Biochemist: The target is a DUF423 domain-containing protein from Neoptera: MSSGEVSGVGSFFNYVLFTNPITTSTTNALFSLTGISSITPKSETRIIQMAPDPLWKLAGNSGYLVKAAGASGALAVILGAYGAHTILPDKEKDEATKRAFQTANTYHSMHSLALLGAPLCRYPALTGGLMSLGIFMFCGTIYYAAVTGDNRLRKLTPVGGTCFILGWLSMVL

The starting antibody Fv is: VH: QVQLQESGAEVMKPGASVKISCKATGYTIILYMTEWMKQRPGGGLEYIGEIFAQQGIIYYNEKFKGKATFTADTSSNTAYMQLSSLTSEDSAVYYCARDDFFGSYWGQGTTLTVSS VL: DIELTQSPATLSVTPGDSVSLSCRASQSVKKALHWYQQKSHEPPRLLIKYTDFLMSGIPSRFSGSGSGTDFTLSINSVETEDFGMYFCGQEKQVVITFGGGTKLEIK

Here is the predicted structure of the unmutated complex.
Amino acid sequence: MSSGEVSGVGSFFNYVLFTNPITTSTTNALFSLTGISSITPKSETRIIQMAPDPLWKLAGNSGYLVKAAGASGALAVILGAYGAHTILPDKEKDEATKRAFQTANTYHSMHSLALLGAPLCRYPALTGGLMSLGIFMFCGTIYYAAVTGDNRLRKLTPVGGTCFILGWLSMVL
Amino acid sequence: QVQLQESGAEVMKPGASVKISCKATGYTIILYMTEWMKQRPGGGLEYIGEIFAQQGIIYYNEKFKGKATFTADTSSNTAYMQLSSLTSEDSAVYYCARDDFFGSYWGQGTTLTVSS
Amino acid sequence: DIELTQSPATLSVTPGDSVSLSCRASQSVKKALHWYQQKSHEPPRLLIKYTDFLMSGIPSRFSGSGSGTDFTLSINSVETEDFGMYFCGQEKQVVITFGGGTKLEIK
């Protein structure tokens, strides 16, 4: 069972969001509209060329969610390595604990990507907050139990799972 | 209105397997942990383990590894515990429960009798 | 595993008496100790969660106290409906463990 998802997505997201035919066609249409000065025939028209906004500017006031996604994703990779070198080889830990850690790490990576997408939503703060709460309460509680053996927080894991469900559903709004 | 309804009493022979069901009403099992307990006559309660059905996250008491197996069917809102290689030591009342921050709800118990 | 030792094993009282049931843990469970009541042919019922939090619908004559390794369930003025088995359970570790129980019976 792999310890987590691969999280190298920058070039892929740039293609999906910016270099696809829809955004390219919109840019070209804007350039076509700048030719309005033909009232005086053959007068020179200066077309203002517009480069597409970079991805990070399009996040707007939700740029903090991209930063959060980056930090969370990095932590997911680090905890995945920790799991592979410390949790999975530990013969004193049962298989259910090892599997739970792997699930938490997979979900941590997956929902870090969901945080990356939250700025695209109608309600970015709601989606980002729910995904972040899900990561802390689902993934964090499982990591905590696996590392410390202290299971006092395990009853929060289902609440975190509910937060994830609500976070995904909030993207539909 | 939260209820846990377990399957009926079972009489089984040594070496057989049995599957006990726990149907939840009033809530969905995907959002909560479902716990399983054993109580022998005259003995105290023993924790067998728990399942979080949403992701199949399972915790077993070491004493019951290989003996108990948890599954869940979210479409029927039912949790299951299978007990394998039955012996007279497995004769007991088995409870499913949801015991968390929001309340404590227990099934009515399933009496298992293992006799030759 | 954390072992819970309950005492006494049996407590015979007259309705109206006040009683205390003891639960001792083999190592500290801080406040993660719960009290259950079980009557014949019924599942256990949670009375008190986290040492002293009285659950909704449980009479105020029940109270809990303690910390660490020593815990007490107190019943002020026992009523006839209170007779039965009482268990403590700890939730500090994944493996939940229970005490052997105290039987509260009519004298």

Structural biologist: Every structure and binding effect here is computed rather than measured. Numbering is sequential along each chain, with H: and L: marking the antibody's heavy and light chains and target residues unprefixed.

Biochemist: True or false: alanine in place of H:Gln55 would outperform the starting design.

Structural biologist: True, in the prediction. Glutamine lies against Thr103, Tyr107 and Phe138 and hydrogen-bonds to Tyr107. Alanine keeps only Phe138, while H:Ile57 leaves that ring and H:Lys65 loses its salt bridge to Asp94. Those losses don't explain the gain, though a small side chain may fit more easily. This becomes the parent sequence.

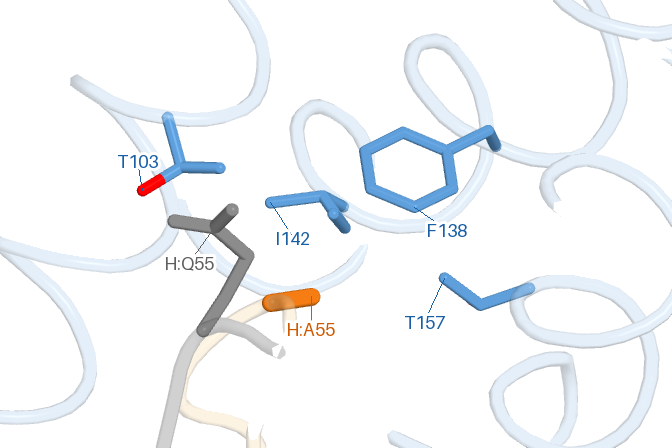
Alanine in place of H:Gln55 near Thr103 and Phe138, with the old side chain gray, the new one orange and target residues blue. Throughout, dashed lines are the polar contacts of just the one model drawn; the discussion ignores those that don't recur across predictions.

Biochemist: Suppose threonine were introduced in place of H:Gly56. What would happen to binding?

Structural biologist: Little change is predicted. Glycine grazes Ala96, Arg99 and Ala100, and threonine settles against Arg99 without evident benefit. Glycine stays.

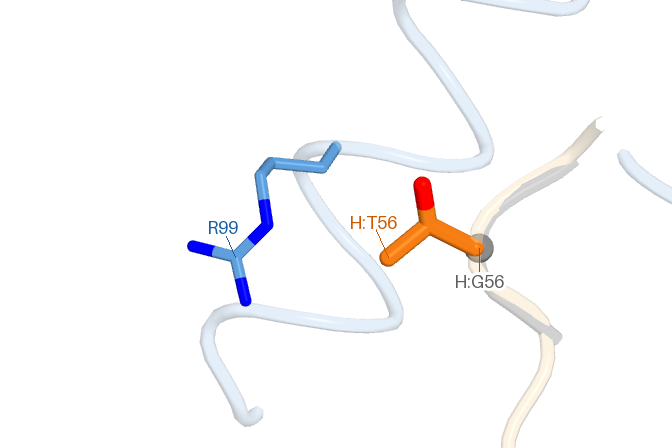
Threonine in place of H:Gly56, beside Arg99.

Biochemist: Does aspartate in place of H:Phe52 loosen the hold on the target?

Structural biologist: Yes, the modelled hold is reduced. The ring rests on Phe138, Thr157 and Pro158, whereas aspartate reaches only Pro158 and the antibody shifts. A charge probably suits this largely nonpolar patch poorly, so the parent sequence stands.

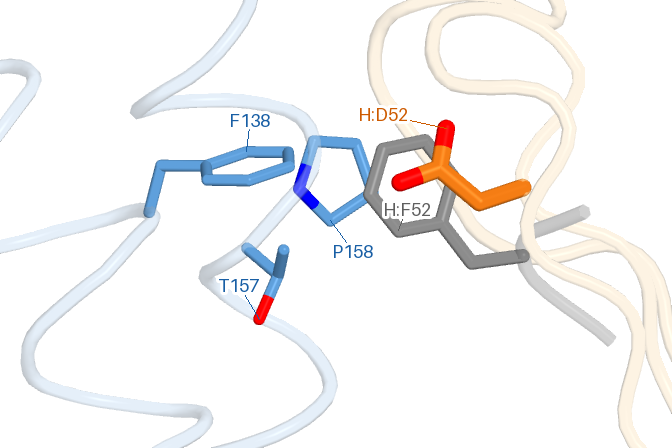
Aspartate in place of H:Phe52, with Phe138, Thr157 and Pro158.

Biochemist: Does the variant with tyrosine in place of H:Ala55 lose affinity?

Structural biologist: Yes, a large loss is predicted. Alanine sits against Phe138, but the tyrosine variant cannot be placed reliably, so its contacts are unknown. The ring may simply be too bulky. Alanine stays.

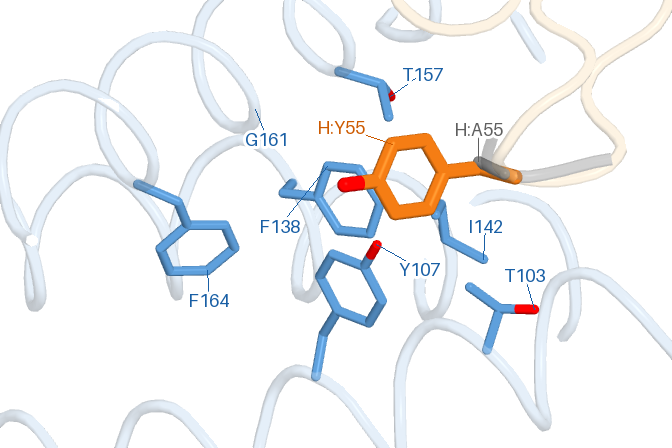
Tyrosine in place of H:Ala55, near Tyr107, Phe138 and Ile142.

Biochemist: Is the binder stronger with asparagine in place of H:Ala55, glutamate in place of H:Ile57 and glutamine in place of H:Tyr59?

Structural biologist: No, it is predicted to be far weaker and is dropped. In the parent sequence, alanine meets Phe138, isoleucine meets Ile142 and Thr157, and tyrosine brushes Asn151. The variant has no dependable arrangement on the target. Polar groups may suit that surface badly, but no single change can be blamed.

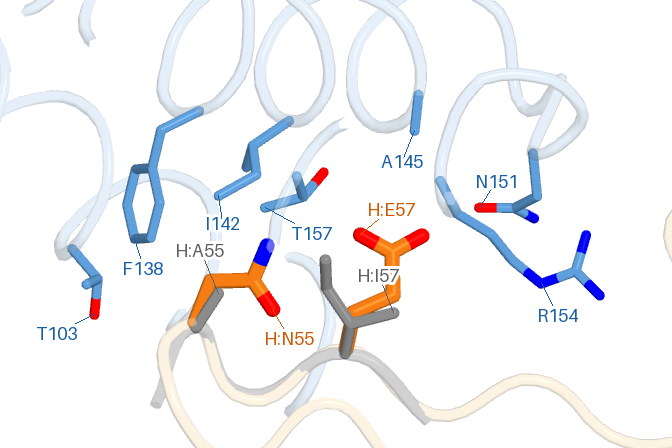
Asparagine in place of H:Ala55 and glutamate in place of H:Ile57, near Phe138, Ile142 and Thr157.

Biochemist: What happens to affinity with leucine in place of H:Phe52 and aspartate in place of H:Ala55?

Structural biologist: Computed affinity falls sharply, and neither is kept. Both original residues touch Phe138, while the variant's placement is too uncertain to read. Burying a carboxylate beside that ring could be costly, though this step doesn't separate the changes.

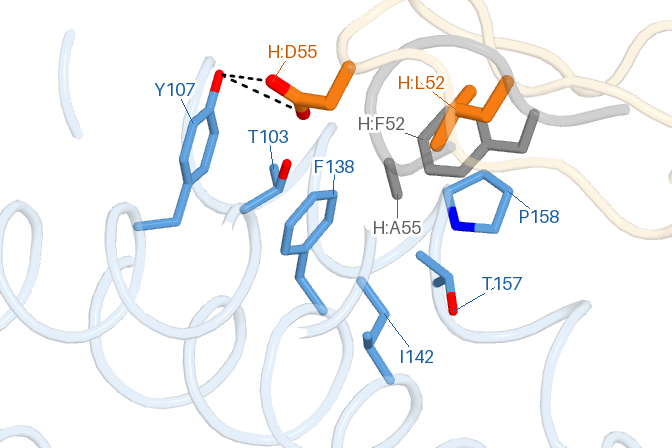
Leucine in place of H:Phe52 and aspartate in place of H:Ala55, around Phe138 and Pro158.

Biochemist: True or false: glycine in place of H:Met33, asparagine in place of H:Gln54 and aspartate in place of L:Glu91 would outperform the parent sequence.

Structural biologist: False, they are expected to underperform badly. Glycine gives up methionine's packing against Arg154, Lys155 and Pro158, and the shorter aspartate loses glutamate's salt bridge to Lys155. Asparagine gains contact with Gly161 and a hydrogen bond to the Pro158 backbone, apparently too little compensation. None carries forward.

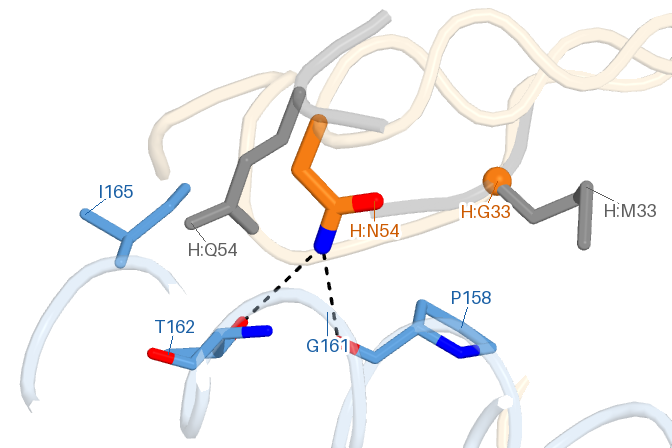
Glycine in place of H:Met33 and asparagine in place of H:Gln54, near Pro158 and Gly161.

Biochemist: Suppose aspartate stood in place of H:Gln54 and serine in place of H:Tyr59. How would binding respond?

Structural biologist: It is predicted to weaken, so both are left behind. Glutamine skims Thr103, Tyr107 and Phe138, aspartate only Tyr107, and serine loses tyrosine's faint touch on Asn151. Such marginal contacts hardly explain the decline.

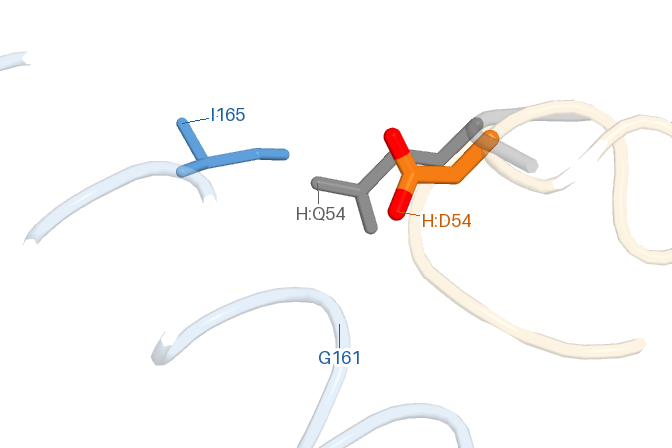
Aspartate in place of H:Gln54, with Gly161 and Ile165.

Biochemist: Is the binder stronger with phenylalanine in place of H:Met33 and glutamate in place of L:Gln93?

Structural biologist: Yes, far stronger by prediction, and both enter the parent sequence. Phenylalanine meets Arg154, Lys155 and Pro158 as methionine does, perhaps more snugly with its rigid ring. Neither residue at L:93 holds a lasting contact, and L:Lys92 now approaches the similarly charged Arg152. The contacts don't reveal which change earns the gain.

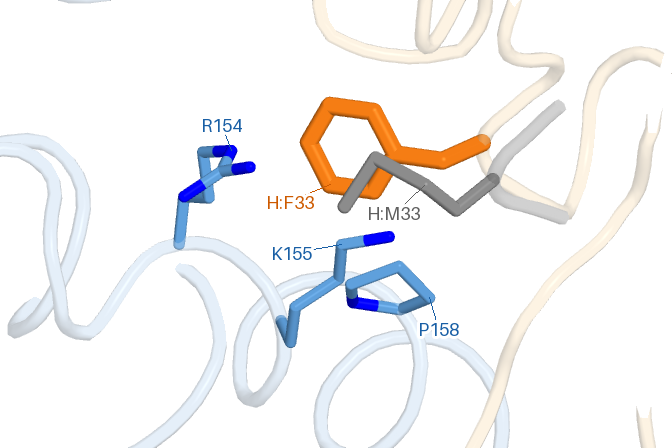
Phenylalanine in place of H:Met33, with Arg154, Lys155 and Pro158.

Biochemist: What happens to affinity with glutamate in place of H:Tyr59?

Structural biologist: Predicted affinity falls, and tyrosine stays. Neither residue consistently touches the target here. Elsewhere, H:Ile57 leaves Ile142, L:Glu91 gains a salt bridge to Arg154 and L:Lys92 moves away from Arg152, a mixture offering no clear cause.

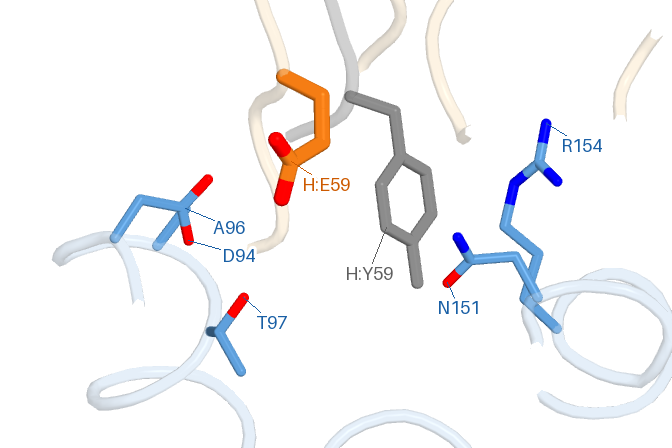
Glutamate in place of H:Tyr59, with Asp94, Ala96 and Arg154.

Biochemist: True or false: isoleucine in place of H:Phe52, tyrosine in place of H:Ile58 and glycine in place of L:Val94 would outperform the parent sequence.

Structural biologist: False, modelled binding is much poorer, and all are discarded. Beforehand, phenylalanine covers Phe138, Thr157 and Pro158, H:Ile58 grazes Ala96, and valine lies against Asn151 and Arg154. No trustworthy complex emerges afterwards, so lost packing is only a possible reason.

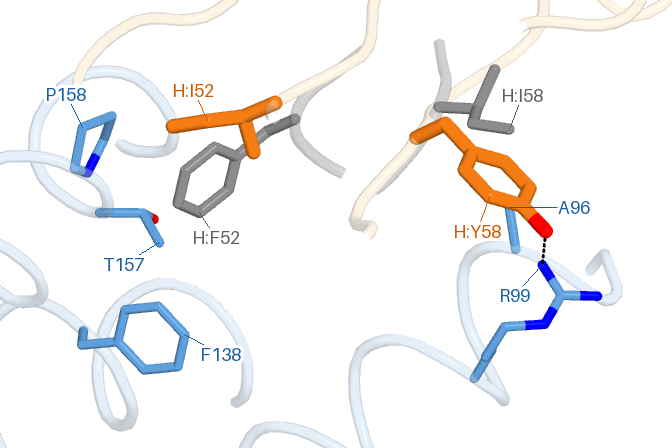
Isoleucine in place of H:Phe52 and tyrosine in place of H:Ile58, with Ala96, Phe138 and Pro158.

Biochemist: Suppose aspartate were put in place of H:Gly56. What would binding do?

Structural biologist: It is expected to stay about level. Aspartate turns glycine's glancing contact with Arg99 into packing and a salt bridge, but the cost of shedding water may cancel the attraction. Glycine remains.

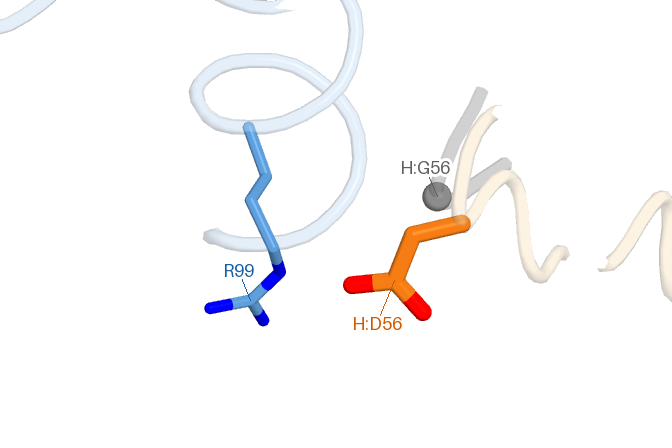
Aspartate in place of H:Gly56, beside Arg99.

Biochemist: Do aspartate in place of H:Tyr32, isoleucine in place of H:Phe33 and asparagine in place of H:Glu35 reduce the hold?

Structural biologist: Yes, the predicted hold is greatly reduced. Neutral asparagine loses glutamate's salt bridge to Lys155, and isoleucine keeps Arg154 and Pro158 but also misses that lysine. H:32 is peripheral either way, and L:Val94 slips off Arg154. Releasing Lys155 plausibly matters, although the changes come together. The parent sequence stands.

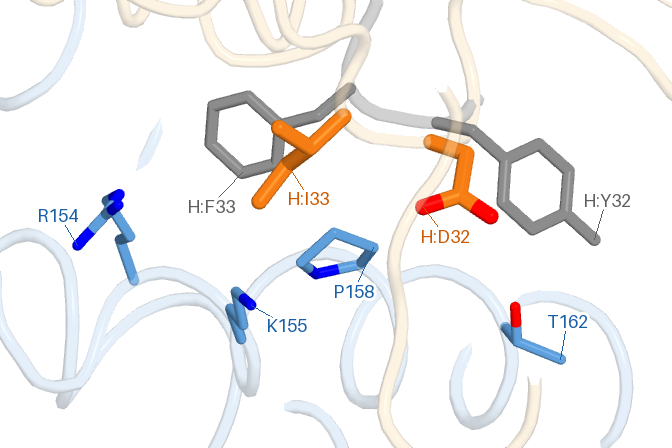
Aspartate in place of H:Tyr32 and isoleucine in place of H:Phe33, near Arg154, Lys155 and Pro158.

Biochemist: Is affinity lost with leucine in place of H:Phe52, aspartate in place of L:Glu91 and phenylalanine in place of L:Lys92?

Structural biologist: No, a gain is predicted, and all three are kept. Where lysine puts a positive charge near Arg152, L:Phe92 lies against Arg152 and Asp150 and forms a backbone-to-backbone hydrogen bond with Asn151. Leucine retains only Pro158, and aspartate loses the Lys155 salt bridge.

The antibody also shifts. H:Gln54 trades Phe138 for Gly161 and a hydrogen bond to the Pro158 backbone, and H:Ile57 regains Phe138, while H:Phe33 leaves Lys155 and H:Glu50 loses packing against Arg154. Replacing repulsion with an aromatic contact may outweigh the losses, but no step isolates that change.

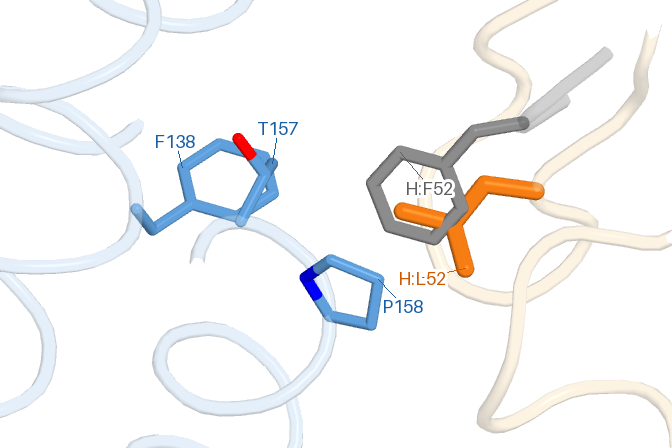
Leucine in place of H:Phe52, with Phe138, Thr157 and Pro158.

Biochemist: Is the binder stronger with phenylalanine in place of H:Tyr32 and glutamine in place of H:Ile57?

Structural biologist: No, it is computed to be far weaker, and neither is adopted. Tyrosine only brushes Pro158, whereas isoleucine presses against Phe138. The variant's position is unresolved, so I can only suspect the loss of that hydrophobic contact.

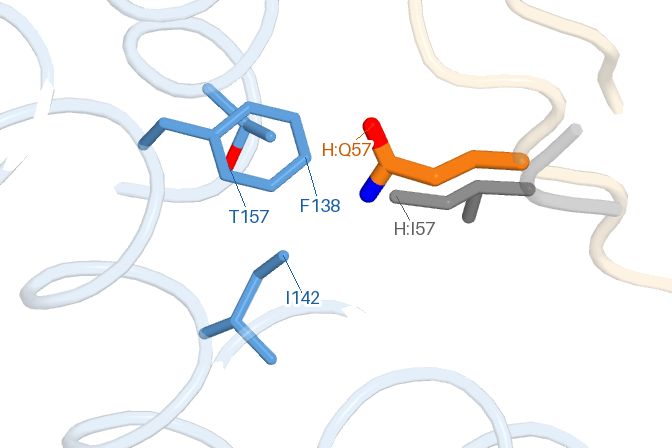
Glutamine in place of H:Ile57, near Phe138, Ile142 and Thr157.

Biochemist: Which design comes out best overall?

Structural biologist: The one combining H:Phe33, H:Leu52, H:Ala55, L:Asp91, L:Phe92 and L:Glu93, which is confidently modelled and predicted to bind far better than the start: VH: QVQLQESGAEVMKPGASVKISCKATGYTIILYFTEWMKQRPGGGLEYIGEILAQAGIIYYNEKFKGKATFTADTSSNTAYMQLSSLTSEDSAVYYCARDDFFGSYWGQGTTLTVSS VL: DIELTQSPATLSVTPGDSVSLSCRASQSVKKALHWYQQKSHEPPRLLIKYTDFLMSGIPSRFSGSGSGTDFTLSINSVETEDFGMYFCGQDFEVVITFGGGTKLEIK

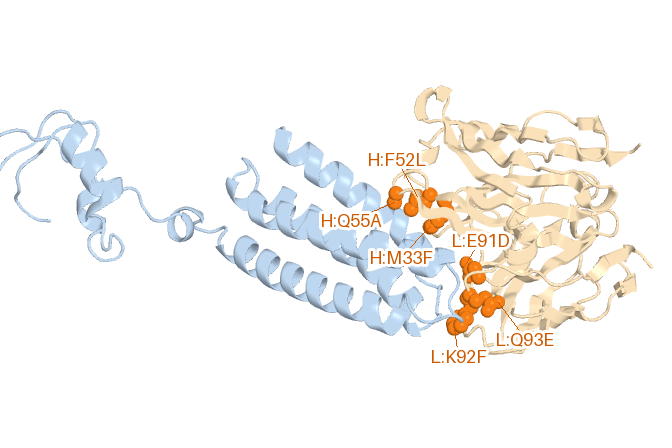
The final complex, with the target pale blue, the binder pale orange and side chains that differ from the start as orange spheres.

Biochemist: What does this target want from a binder?

Structural biologist: The predictions favor nonpolar packing around Phe138 and Pro158, from a small alanine at H:55, isoleucine at H:57, phenylalanine at H:33 and a hydrophobic residue at H:52. Nearby, H:Phe101 covers Lys155 and Leu156, and H:Phe102 covers Val159.

Along the target's basic stretch, they favor acidic partners, H:Glu35 for Lys155 and H:Glu50 for Arg154, and an aromatic ring at L:92 beside Arg152. Several of these preferences rest on grouped changes or modelled contacts alone.

They argue against bulk at H:55, aspartate at H:52 and glutamate at H:59, and more tentatively against polar residues at H:55 or H:57 and smaller ones at H:33 or H:35. Extra contact with Arg99 from H:56 brings no predicted reward, even as a salt bridge.